User: The target is a phosphotyrosine protein phosphatase I domain-containing protein from Micromonosporaceae: MSTDIPALLAATTAKLTAQFDGAHPHDTVARLVSDSYVALHRTAFADPRLPKLAERFATDRLTALAPADSTPSVLFICIHNAGRSQMGAALMRHHAQGAVQVHSAGSQPAATVSKSAAAVLADLGLTLDDAYSKPITAEILAAVDVVVIAGGSEAVPRLPGPRYEIWDLPHPPGNDLDGLRAIRDDIDTRVQALCAELNG

The starting antibody Fv is: VH: EVQLVESGGGLVQPKGSLKLSCATSGFTFSDYFMHWVRQAPGKDLEWVARIFAEADDYATYYAASVKDRITISRDDSQSMLYLEMNSLRSEDTAMYYCVRETQYFYGYTLDFWGQGTTLTVSS VL: EIQMTQTTSSLSASLGDRVTISCRASQDIFYAVNWYQQQPDGAVKLLIYYASNLQSGVPSRFSGSGSGTDYSLTITNLEQEDIATYFCQQDSGISMTFGGGTKLEIK

Co-folded model of the target and the binder:
């Protein structure tokens, strides 16, 4: 049975319109669902998770437009959203234990997250199994309290509202796991400090 | 200023080989996905190949019309893009453009194009 | 792969006119269409991305619209520098395809 993508996106639109119970017009939800699908499909076109990831991405964007509470929020950005920003996001989720809303994005998203980044996080008992690479969006960028730029600063739009921090981190080497562990440890130290700041 | 400068075009015989080069400057080349696009005389623009960045192990994708005869590659240390073409045919005669792909909030596009270099395959 | 069709291969208009160039995709592409201008000397530049967003530095007399399989580029107040060939292009997946182009000529 072939997948009818327009029908699937229409069903997702109806689901999310109901889930946000009047916070967003149907046409706004439809546009964000469609945009989220196309954005992910462009690089991860063969990923069987695409409809589910598009729903997750659209949900995050709709949440950013109508936040439910004042929970502090952070967006981690690198160029490809495959390594440094994924490690930052995973480490913040670990230390914050739900006290900080965590996002990640890339200025040129990769098709997949870094296996090397996942490997060095596994040393700490953390995983990237549910992670995916995604582009920067205006909804999330405008809504977060802090934007952490771990690479590609020149390609990141600057909006009023969030505080921007540039973390001067090297580009992760592909096959140098010890160098990548050093970068992970640097990120972990900075994440702990930021998490303490946001919760204090 | 973003610059993309193609070279290496010329006249080749059928079944011959040629390697096109594109020298890039004015942006951090290693961050960007890159393309080759061609146009035969009097014909449509035709996408030829795309190469991803290091994060995807430099994965490559090709149009069906050129698969198995053409190789896109890049050298991030020299900011160079390449297109190696083998078993050339008369229908490969075209202007070849080096093209940068970038991301905007609601889409991706081929935002900078080189001037092109001409390949002619003669009898 | 997704085919893009521009059924009008050439179009004649007068300075100051409004012209519309159409493009049809072989399947729904969810606004993932870009429009390019190719000058007579071969130079190519981006005009419109994601169906309706104007590229920086492009005059506001250019606009894009459409949905589903049917998209169009509109040029108002046609000027001499607008003499060019216009291509649509889909980028909703890994491969890209261009339309056949529409050559705009001045009467």
């Amino acid at each position: 049975m072939s997948t009818d993508i327009p029908a699937l996106l229409a069903a997702t639109t109806a689901k999310l319109t109901a889930q946000f119970d009047g916070a967003h017009p149907h046409d706004t939800v439809a546009r964000l669902v469609s945009d989220s699908y196309v954005a992910l499909h462009r690089t991860a076109f063969a990923d069987p998770r695409l409809p589910k990831l598009a729903e997750r991405f659209a949900t995050d964007r709709l949440t950013a437009l109508a936040p439910a509470d004042s929970t502090p929020s952070v967006l981690f950005i690198c160029i490809h959203n495959a390594g440094r920003s994924q490690m930052g996001a995973a480490l913040m989720r670990h230390h914050a234990q739900g006290a900080v809303q965590v996002h990640s994005a890339g200025s040129q998203p990769a098709a997949t997250v870094s296996k090397s980044a996942a490997a060095v996080l596994a040393d700490l008992g953390l995983t990237l199994d549910d992670a995916y690479s995604k582009p920067i969006t205006a909804e999330i960028l405008a809504a977060v309290d802090v934007v952490v730029i771990a690479g590609g600063s020149e390609a990141v739009p600057r909006l009023p509202g969030p505080r921007y921090e540039i973390w001067d981190l090297p580009h992760p080497p592909g096959n140098d796991l010890d160098g990548l562990r050093a970068i992970r440890d640097d990120i972990d130290t900075r994440v702990q400090a930021l998490c303490a700041e946001l919760n204090g | 200023e973003v610059q993309l400068v193609e070279s290496g075009g010329g006249l080749v015989q059928p079944k011959g080989s040629l390697k096109l080069s594109c020298a890039t400057s004015g942006f951090t080349f290693s961050d960007y996905f890159m393309h080759w696009v061609r146009q035969a005389p009097g014909k449509d623009l035709e996408w030829v190949a795309r190469i991803f960045a290091e994060a995807d192990d430099y994965a490559t994708y090709y149009a069906a019309s050129v698969k198995d005869r053409i190789t896109i590659s890049r050298d991030d240390s020299q900011s160079m893009l390449y297109l190696e073409m083998n078993s050339l045919r008369s229908e490969d005669t075209a202007m070849y453009y080096c093209v940068r792909e970038t991301q905007y909030f609601y889409g991706y596009t081929l935002d900078f194009w080189g001037q092109g270099t001409t390949l002619t395959v003669s009898s | 792969e997704i085919q893009m069709t521009q059924t009008t291969s050439s179009l004649s208009a007068s300075l100051g006119d409004r012209v519309t160039i159409s493009c049809r995709a072989s399947q729904d592409i969810f606004y993932a269409v870009n429009w390019y201008q190719q000058q007579p000397d071969g130079a190519v530049k981006l005009l419109i991305y994601y169906a309706s967003n104007l590229q920086s530095g492009v005059p506001s007399r250019f606009s894009g619209s459409g949905s589903g399989t049917d998209y169009s580029l509109t040029i108002t107040n046609l000027e001499q520098e607008d003499i060019a060939t216009y291509f649509c292009q889909q980028d909703s997946g890994i491969s890209m395809t261009f339309g056949g182009g529409t050559k705009l000529e001045i009467k």

Where does it sit?

Reply: It spans the target's helix around D35 to T43, loops around H80 and Q108, and a patch near I136. H: and L: mark the antibody's heavy and light chains, target residues have no prefix, and numbering is sequential along each chain. All structures and binding changes here are computed, with none confirmed by measurement.

User: The first trial is H:Y106D+L:D91L. Does it tend to improve or spoil binding?

Reply: H:Y106 grazes D35, R61 and E139, while L:D91 lies against R42 in a salt bridge. The pair is predicted to spoil binding badly, and no reliable pose emerges. Losing the bridge or placing an acid near D35 and E139 could each be responsible.

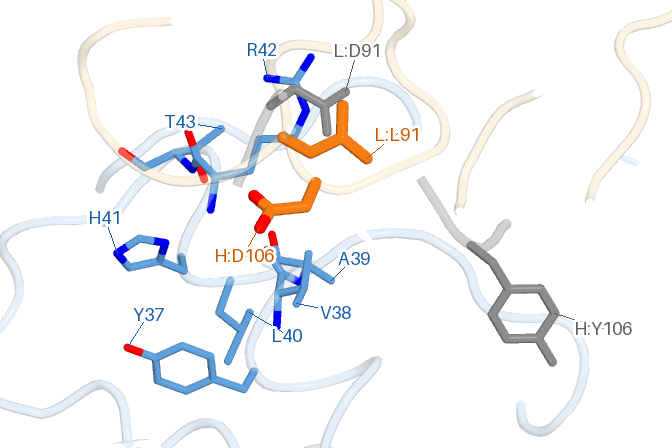
H:Y106D+L:D91L overlaid on the starting pose near Y37 to T43, with old side chains gray, new ones orange and target residues blue. Dashes in these pictures mark polar contacts in a single prediction; the text follows the consensus of the predictions, so the two can differ.

User: Explain what H:E101D does to binding.

Reply: H:E101, in CDR-H3, also forms a salt bridge with R42. The substitution severely impairs predicted binding, leaving the pose uncertain. Aspartate keeps the charge but is one carbon shorter, so reach probably matters.

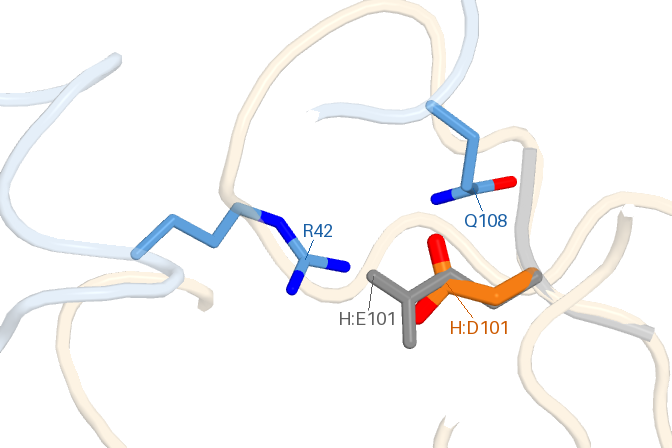
H:E101D overlaid on the starting pose, with R42 and Q108.

User: Does L:D91G leave binding intact?

Reply: This removes the CDR-L3 side chain that rests on R42 and pairs with its charge. No, predicted binding falls sharply, without a dependable pose. Both leucine and glycine now appear in much weaker designs, suggesting that R42 favors an acidic partner here.

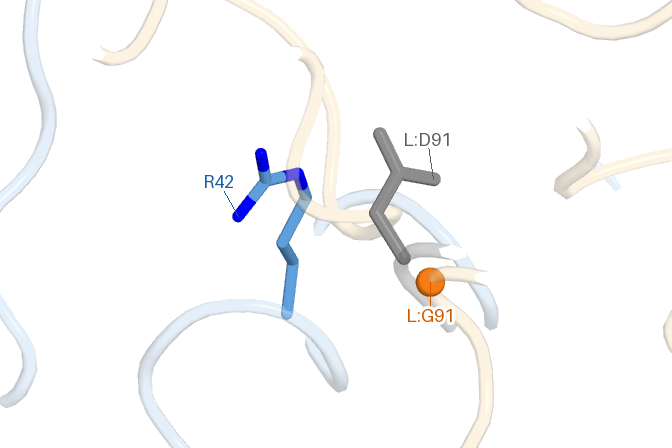
L:D91G overlaid on the starting pose beside R42.

User: Determine whether binding rises after H:F105H.

Reply: H:F105 reaches from CDR-H3 onto I136, T137, A138, L141 and P157. No, computed binding falls steeply, and the antibody cannot be placed with confidence. Histidine keeps a ring, but is probably too polar for this largely hydrophobic patch.

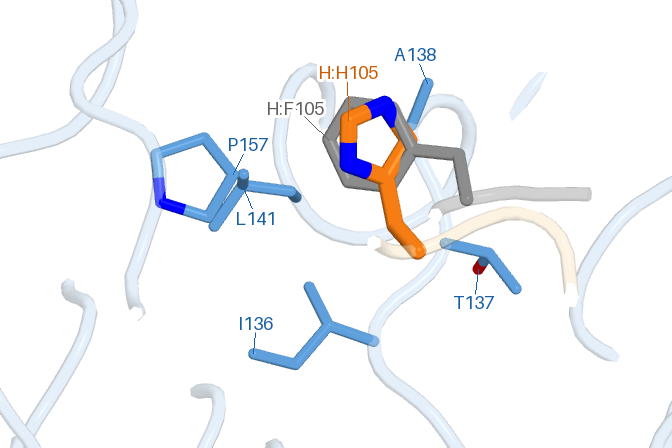
H:F105H with I136, T137, A138, L141 and P157.

User: H:A55P: good idea or bad idea?

Reply: H:A55, in CDR-H2, rests against H80. Good idea: predicted affinity rises, making this the current lead. Proline keeps that contact, while H:F52 gains A111, H:D56 adds a hydrogen bond to T112, and L:F30 reaches S34. Proline restricts the backbone, so it may hold the loop in a shape that suits the target.

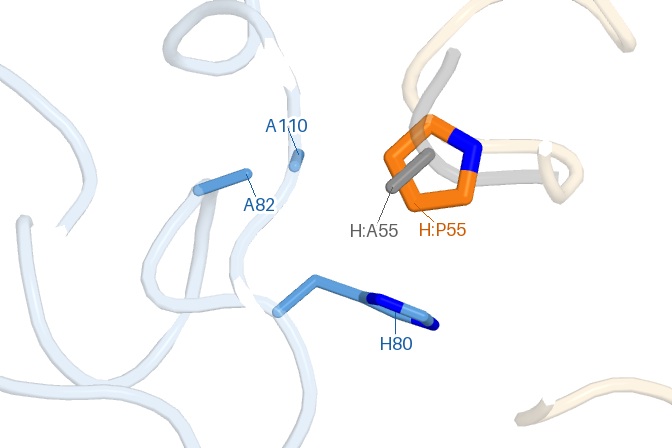
H:A55P with H80, A82 and A110.

User: Does H:F33W+H:F105L tend to improve or spoil the current lead?

Reply: H:F33, in CDR-H1, contacts T43 and Q108, with a backbone hydrogen bond to the latter, and H:F105 covers the I136 patch. The pair is predicted to spoil binding considerably. Tryptophan adds R42 but loses that hydrogen bond, and leucine lets go of I136. H:E101 recovers a bridge to R42 that the current lead lacks, but H:R50 and H:D56 lose bonds to the backbones of R42 and T112. The larger ring may displace its neighbors, or leucine may cover too little.

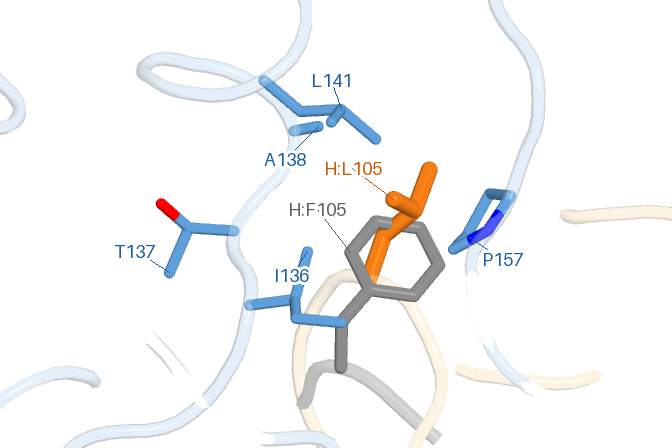
H:F105L with I136, T137, A138, L141 and P157.

User: Explain what H:E54Y does.

Reply: H:E54, in CDR-H2, hydrogen-bonds to the backbone of G174. Predicted binding is essentially unchanged, and the substitution is not kept. Tyrosine only brushes G174, so that bond seems to contribute little.

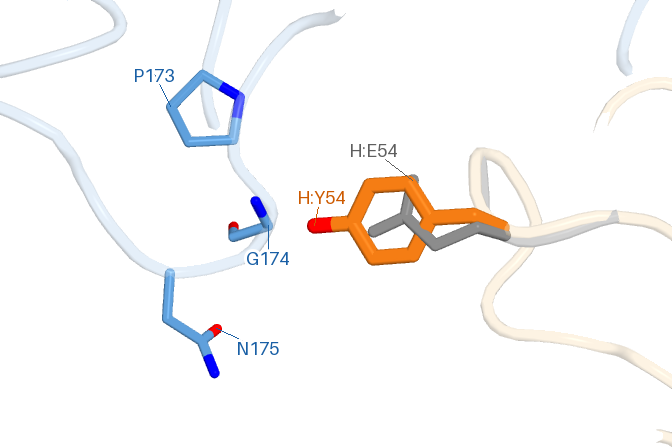
H:E54Y with P173, G174 and N175.

User: Does H:F33Q+H:A53H leave binding intact?

Reply: H:F33 lies against T43 and Q108, while H:A53 hardly reaches H80. No, modelled binding is heavily impaired. Histidine settles against H80, but glutamine only skims T43 and P109, H:F52 leaves A111, and H:D56 loses its bonds to T112. Either the missing aromatic ring or crowding in CDR-H2 could explain it.

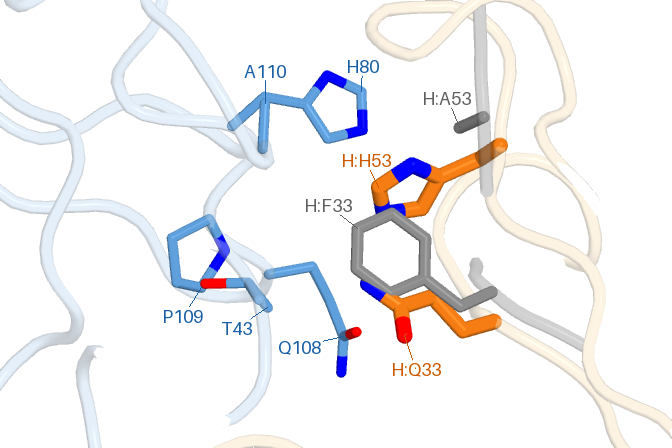
H:F33Q+H:A53H with T43, H80, Q108, P109 and A110.

User: Determine whether binding rises after H:E101D+H:Y106R.

Reply: In the current lead, H:E101 merely grazes Q108, and H:Y106 grazes A138. No, predicted binding falls a long way. Arginine makes a salt bridge with D35, aspartate still just brushes Q108, and H:R50 loses its bond to the backbone of R42. H:E101D is the likelier cause, given its result alone, although arginine may contribute. With no bridge to lose here, the glutamate may have a further role in supporting its loop.

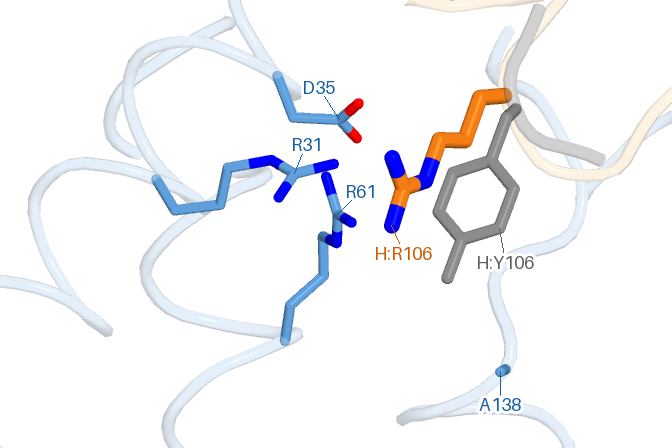
H:Y106R with R31, D35, R61 and A138.

User: H:P55T+L:G93H: good idea or bad idea?

Reply: H:P55 sits against H80, and L:G93 has only a glancing contact with H41. Bad idea: predicted binding drops. Threonine keeps H80, which H:F33 now also touches, and the new histidine leans on H41. However, H:D56 loses the T112 bond that came with proline. That fits the idea that proline steadies CDR-H2, though L:G93H may share the blame.

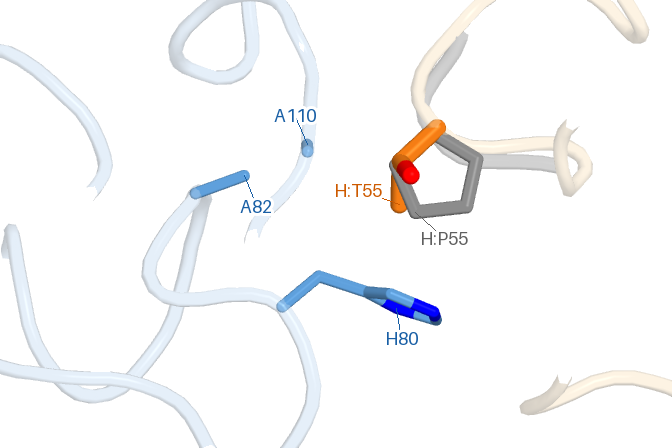
H:P55T with H80, A82 and A110.

User: Does H:D31G+H:F33L tend to improve or spoil binding?

Reply: H:D31 contacts I79 and lies near the similarly charged E154, while H:F33 meets T43 and Q108. The pair is predicted to spoil it severely, with no trustworthy pose. Any relief from charge repulsion seems outweighed, perhaps because glycine loosens CDR-H1 or leucine cannot replace the flat ring.

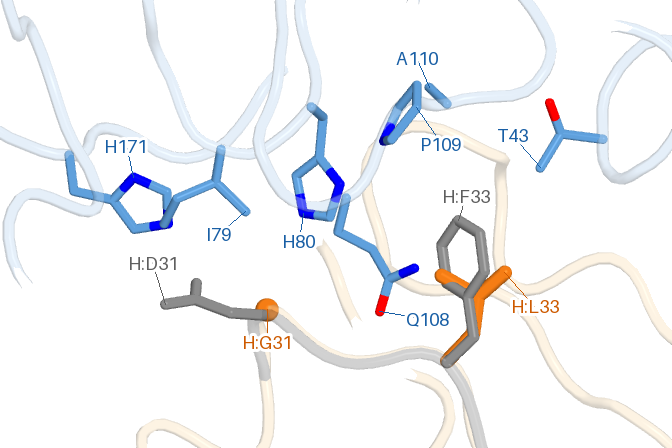
H:D31G+H:F33L overlaid on the current lead's pose, with T43, I79, H80 and Q108.

User: Explain what H:Y108E does.

Reply: H:Y108, in CDR-H3, lies against R42. The substitution greatly impairs computed binding. Glutamate still touches R42 but forms no salt bridge, and H:D56 loses a bond to T112. Aromatic rings pair well with arginine's flat, charged end, and another acid apparently cannot stand in for one.

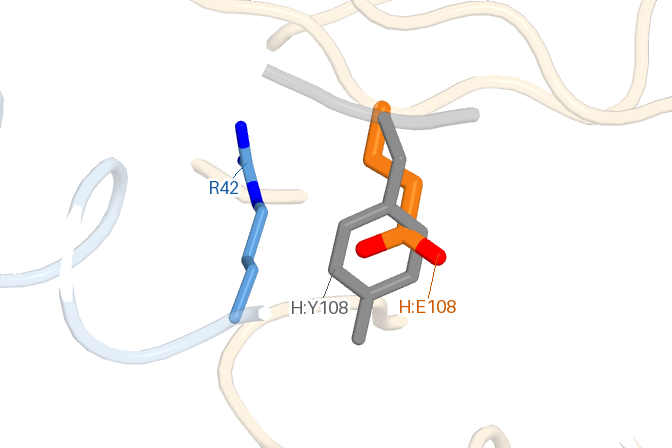
H:Y108E beside R42.

User: Does H:F105D leave binding intact?

Reply: In the current lead, H:F105 covers I136, T137, A138 and P157. No, predicted binding is far weaker. Aspartate retains only a faint contact with I136. As with histidine, a polar side chain seems poorly suited to this patch.

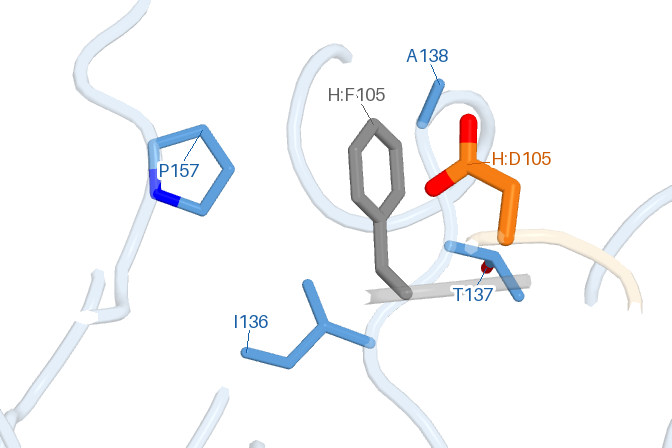
H:F105D with I136, T137, A138 and P157.

User: Determine whether binding rises after H:G107L.

Reply: H:G107 only just reaches R42. No, modelled binding falls sharply. Leucine makes no lasting contact with the target, so the contacts explain little. CDR-H3 may need glycine's small size or backbone freedom.

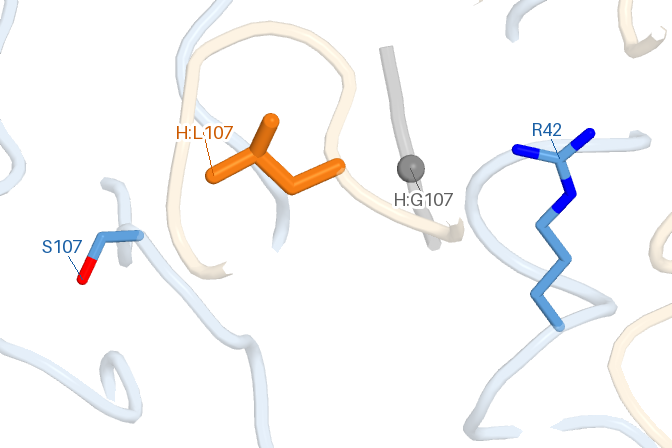
H:G107L with R42 and S107.

User: L:S92F+L:I94V: good idea or bad idea?

Reply: In CDR-L3, L:S92 makes a backbone hydrogen bond to H41, and L:I94 rests on F45. Good idea: predicted affinity rises, and this becomes the current lead. Phenylalanine keeps the bond and adds Y37 and V38, while valine retains F45. H:Q103 also shifts from S107 to P109 and bonds to Q108 through its backbone. Covering more hydrophobic helix surface is a plausible reason, but neither substitution is tried alone.

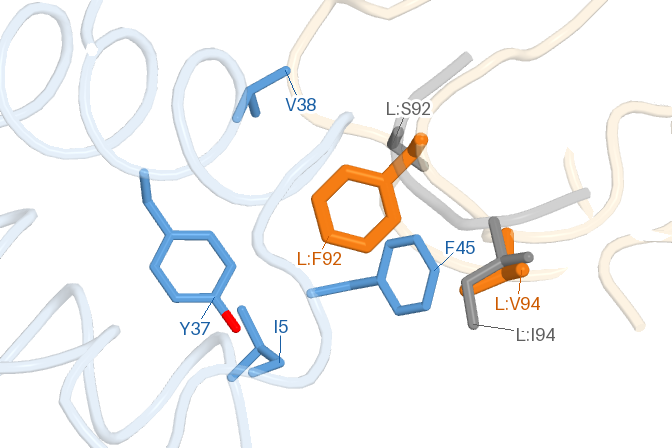
L:S92F+L:I94V with I5, Y37, V38 and F45.

User: On this current lead, does H:F33W+H:F105L tend to improve or spoil binding?

Reply: Here H:F33 contacts T43, and H:F105 covers its full patch, including L141. The pair is again predicted to spoil binding badly. Tryptophan keeps T43, but leucine loses L141, and hydrogen bonds disappear from H:D31 to H80, H:R50 to R42 and H:D56 to T112. The disturbance seems to spread across the heavy chain loops, though neither substitution can be singled out.

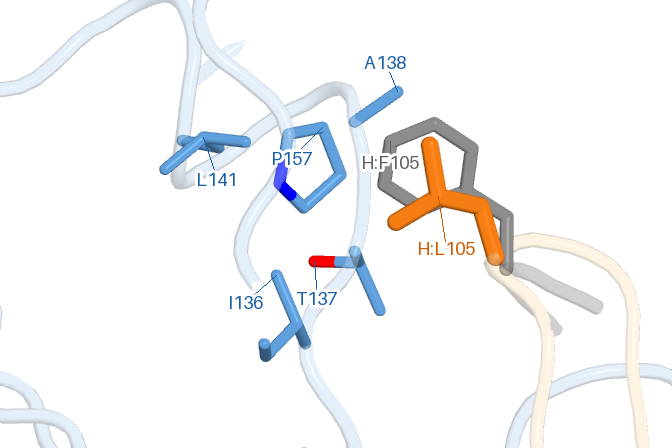
H:F105L with I136, T137, A138, L141 and P157.

User: Which design is best overall?

Reply: The one carrying H:A55P+L:S92F+L:I94V. It is predicted to bind far better than the start, with a confidently modelled interface.

Its sequence is: VH: EVQLVESGGGLVQPKGSLKLSCATSGFTFSDYFMHWVRQAPGKDLEWVARIFAEPDDYATYYAASVKDRITISRDDSQSMLYLEMNSLRSEDTAMYYCVRETQYFYGYTLDFWGQGTTLTVSS VL: EIQMTQTTSSLSASLGDRVTISCRASQDIFYAVNWYQQQPDGAVKLLIYYASNLQSGVPSRFSGSGSGTDYSLTITNLEQEDIATYFCQQDFGVSMTFGGGTKLEIK

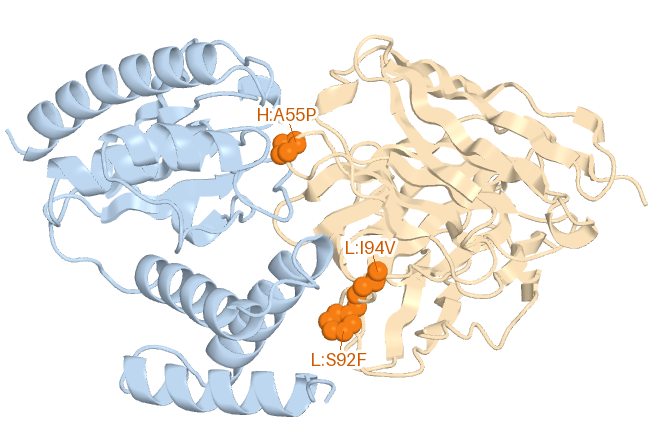
The final complex, with the target pale blue, the antibody pale orange and side chains that differ from the start as orange spheres.

User: What does this target want from a binder?

Reply: The predictions favor an acid at L:91 and an aromatic ring at H:108 around R42, with glutamate kept at H:101 and glycine at H:107. They favor phenylalanine at H:105 for the hydrophobic I136 patch, and probably at H:33 beside T43, although that position is only ever changed in pairs. Proline suits H:55 against H80, apparently helping H:D56 hold T112. Phenylalanine at L:92 and valine at L:94 together suit Y37, V38 and F45, while H:54 appears more tolerant.

The predictions argue against polar side chains at H:105, shortening H:E101, stripping the acid from L:91, adding bulk at H:107, and trading the H:Y108 ring for a charge. Even a new salt bridge or extra contact can accompany weaker predicted binding when established contacts are lost.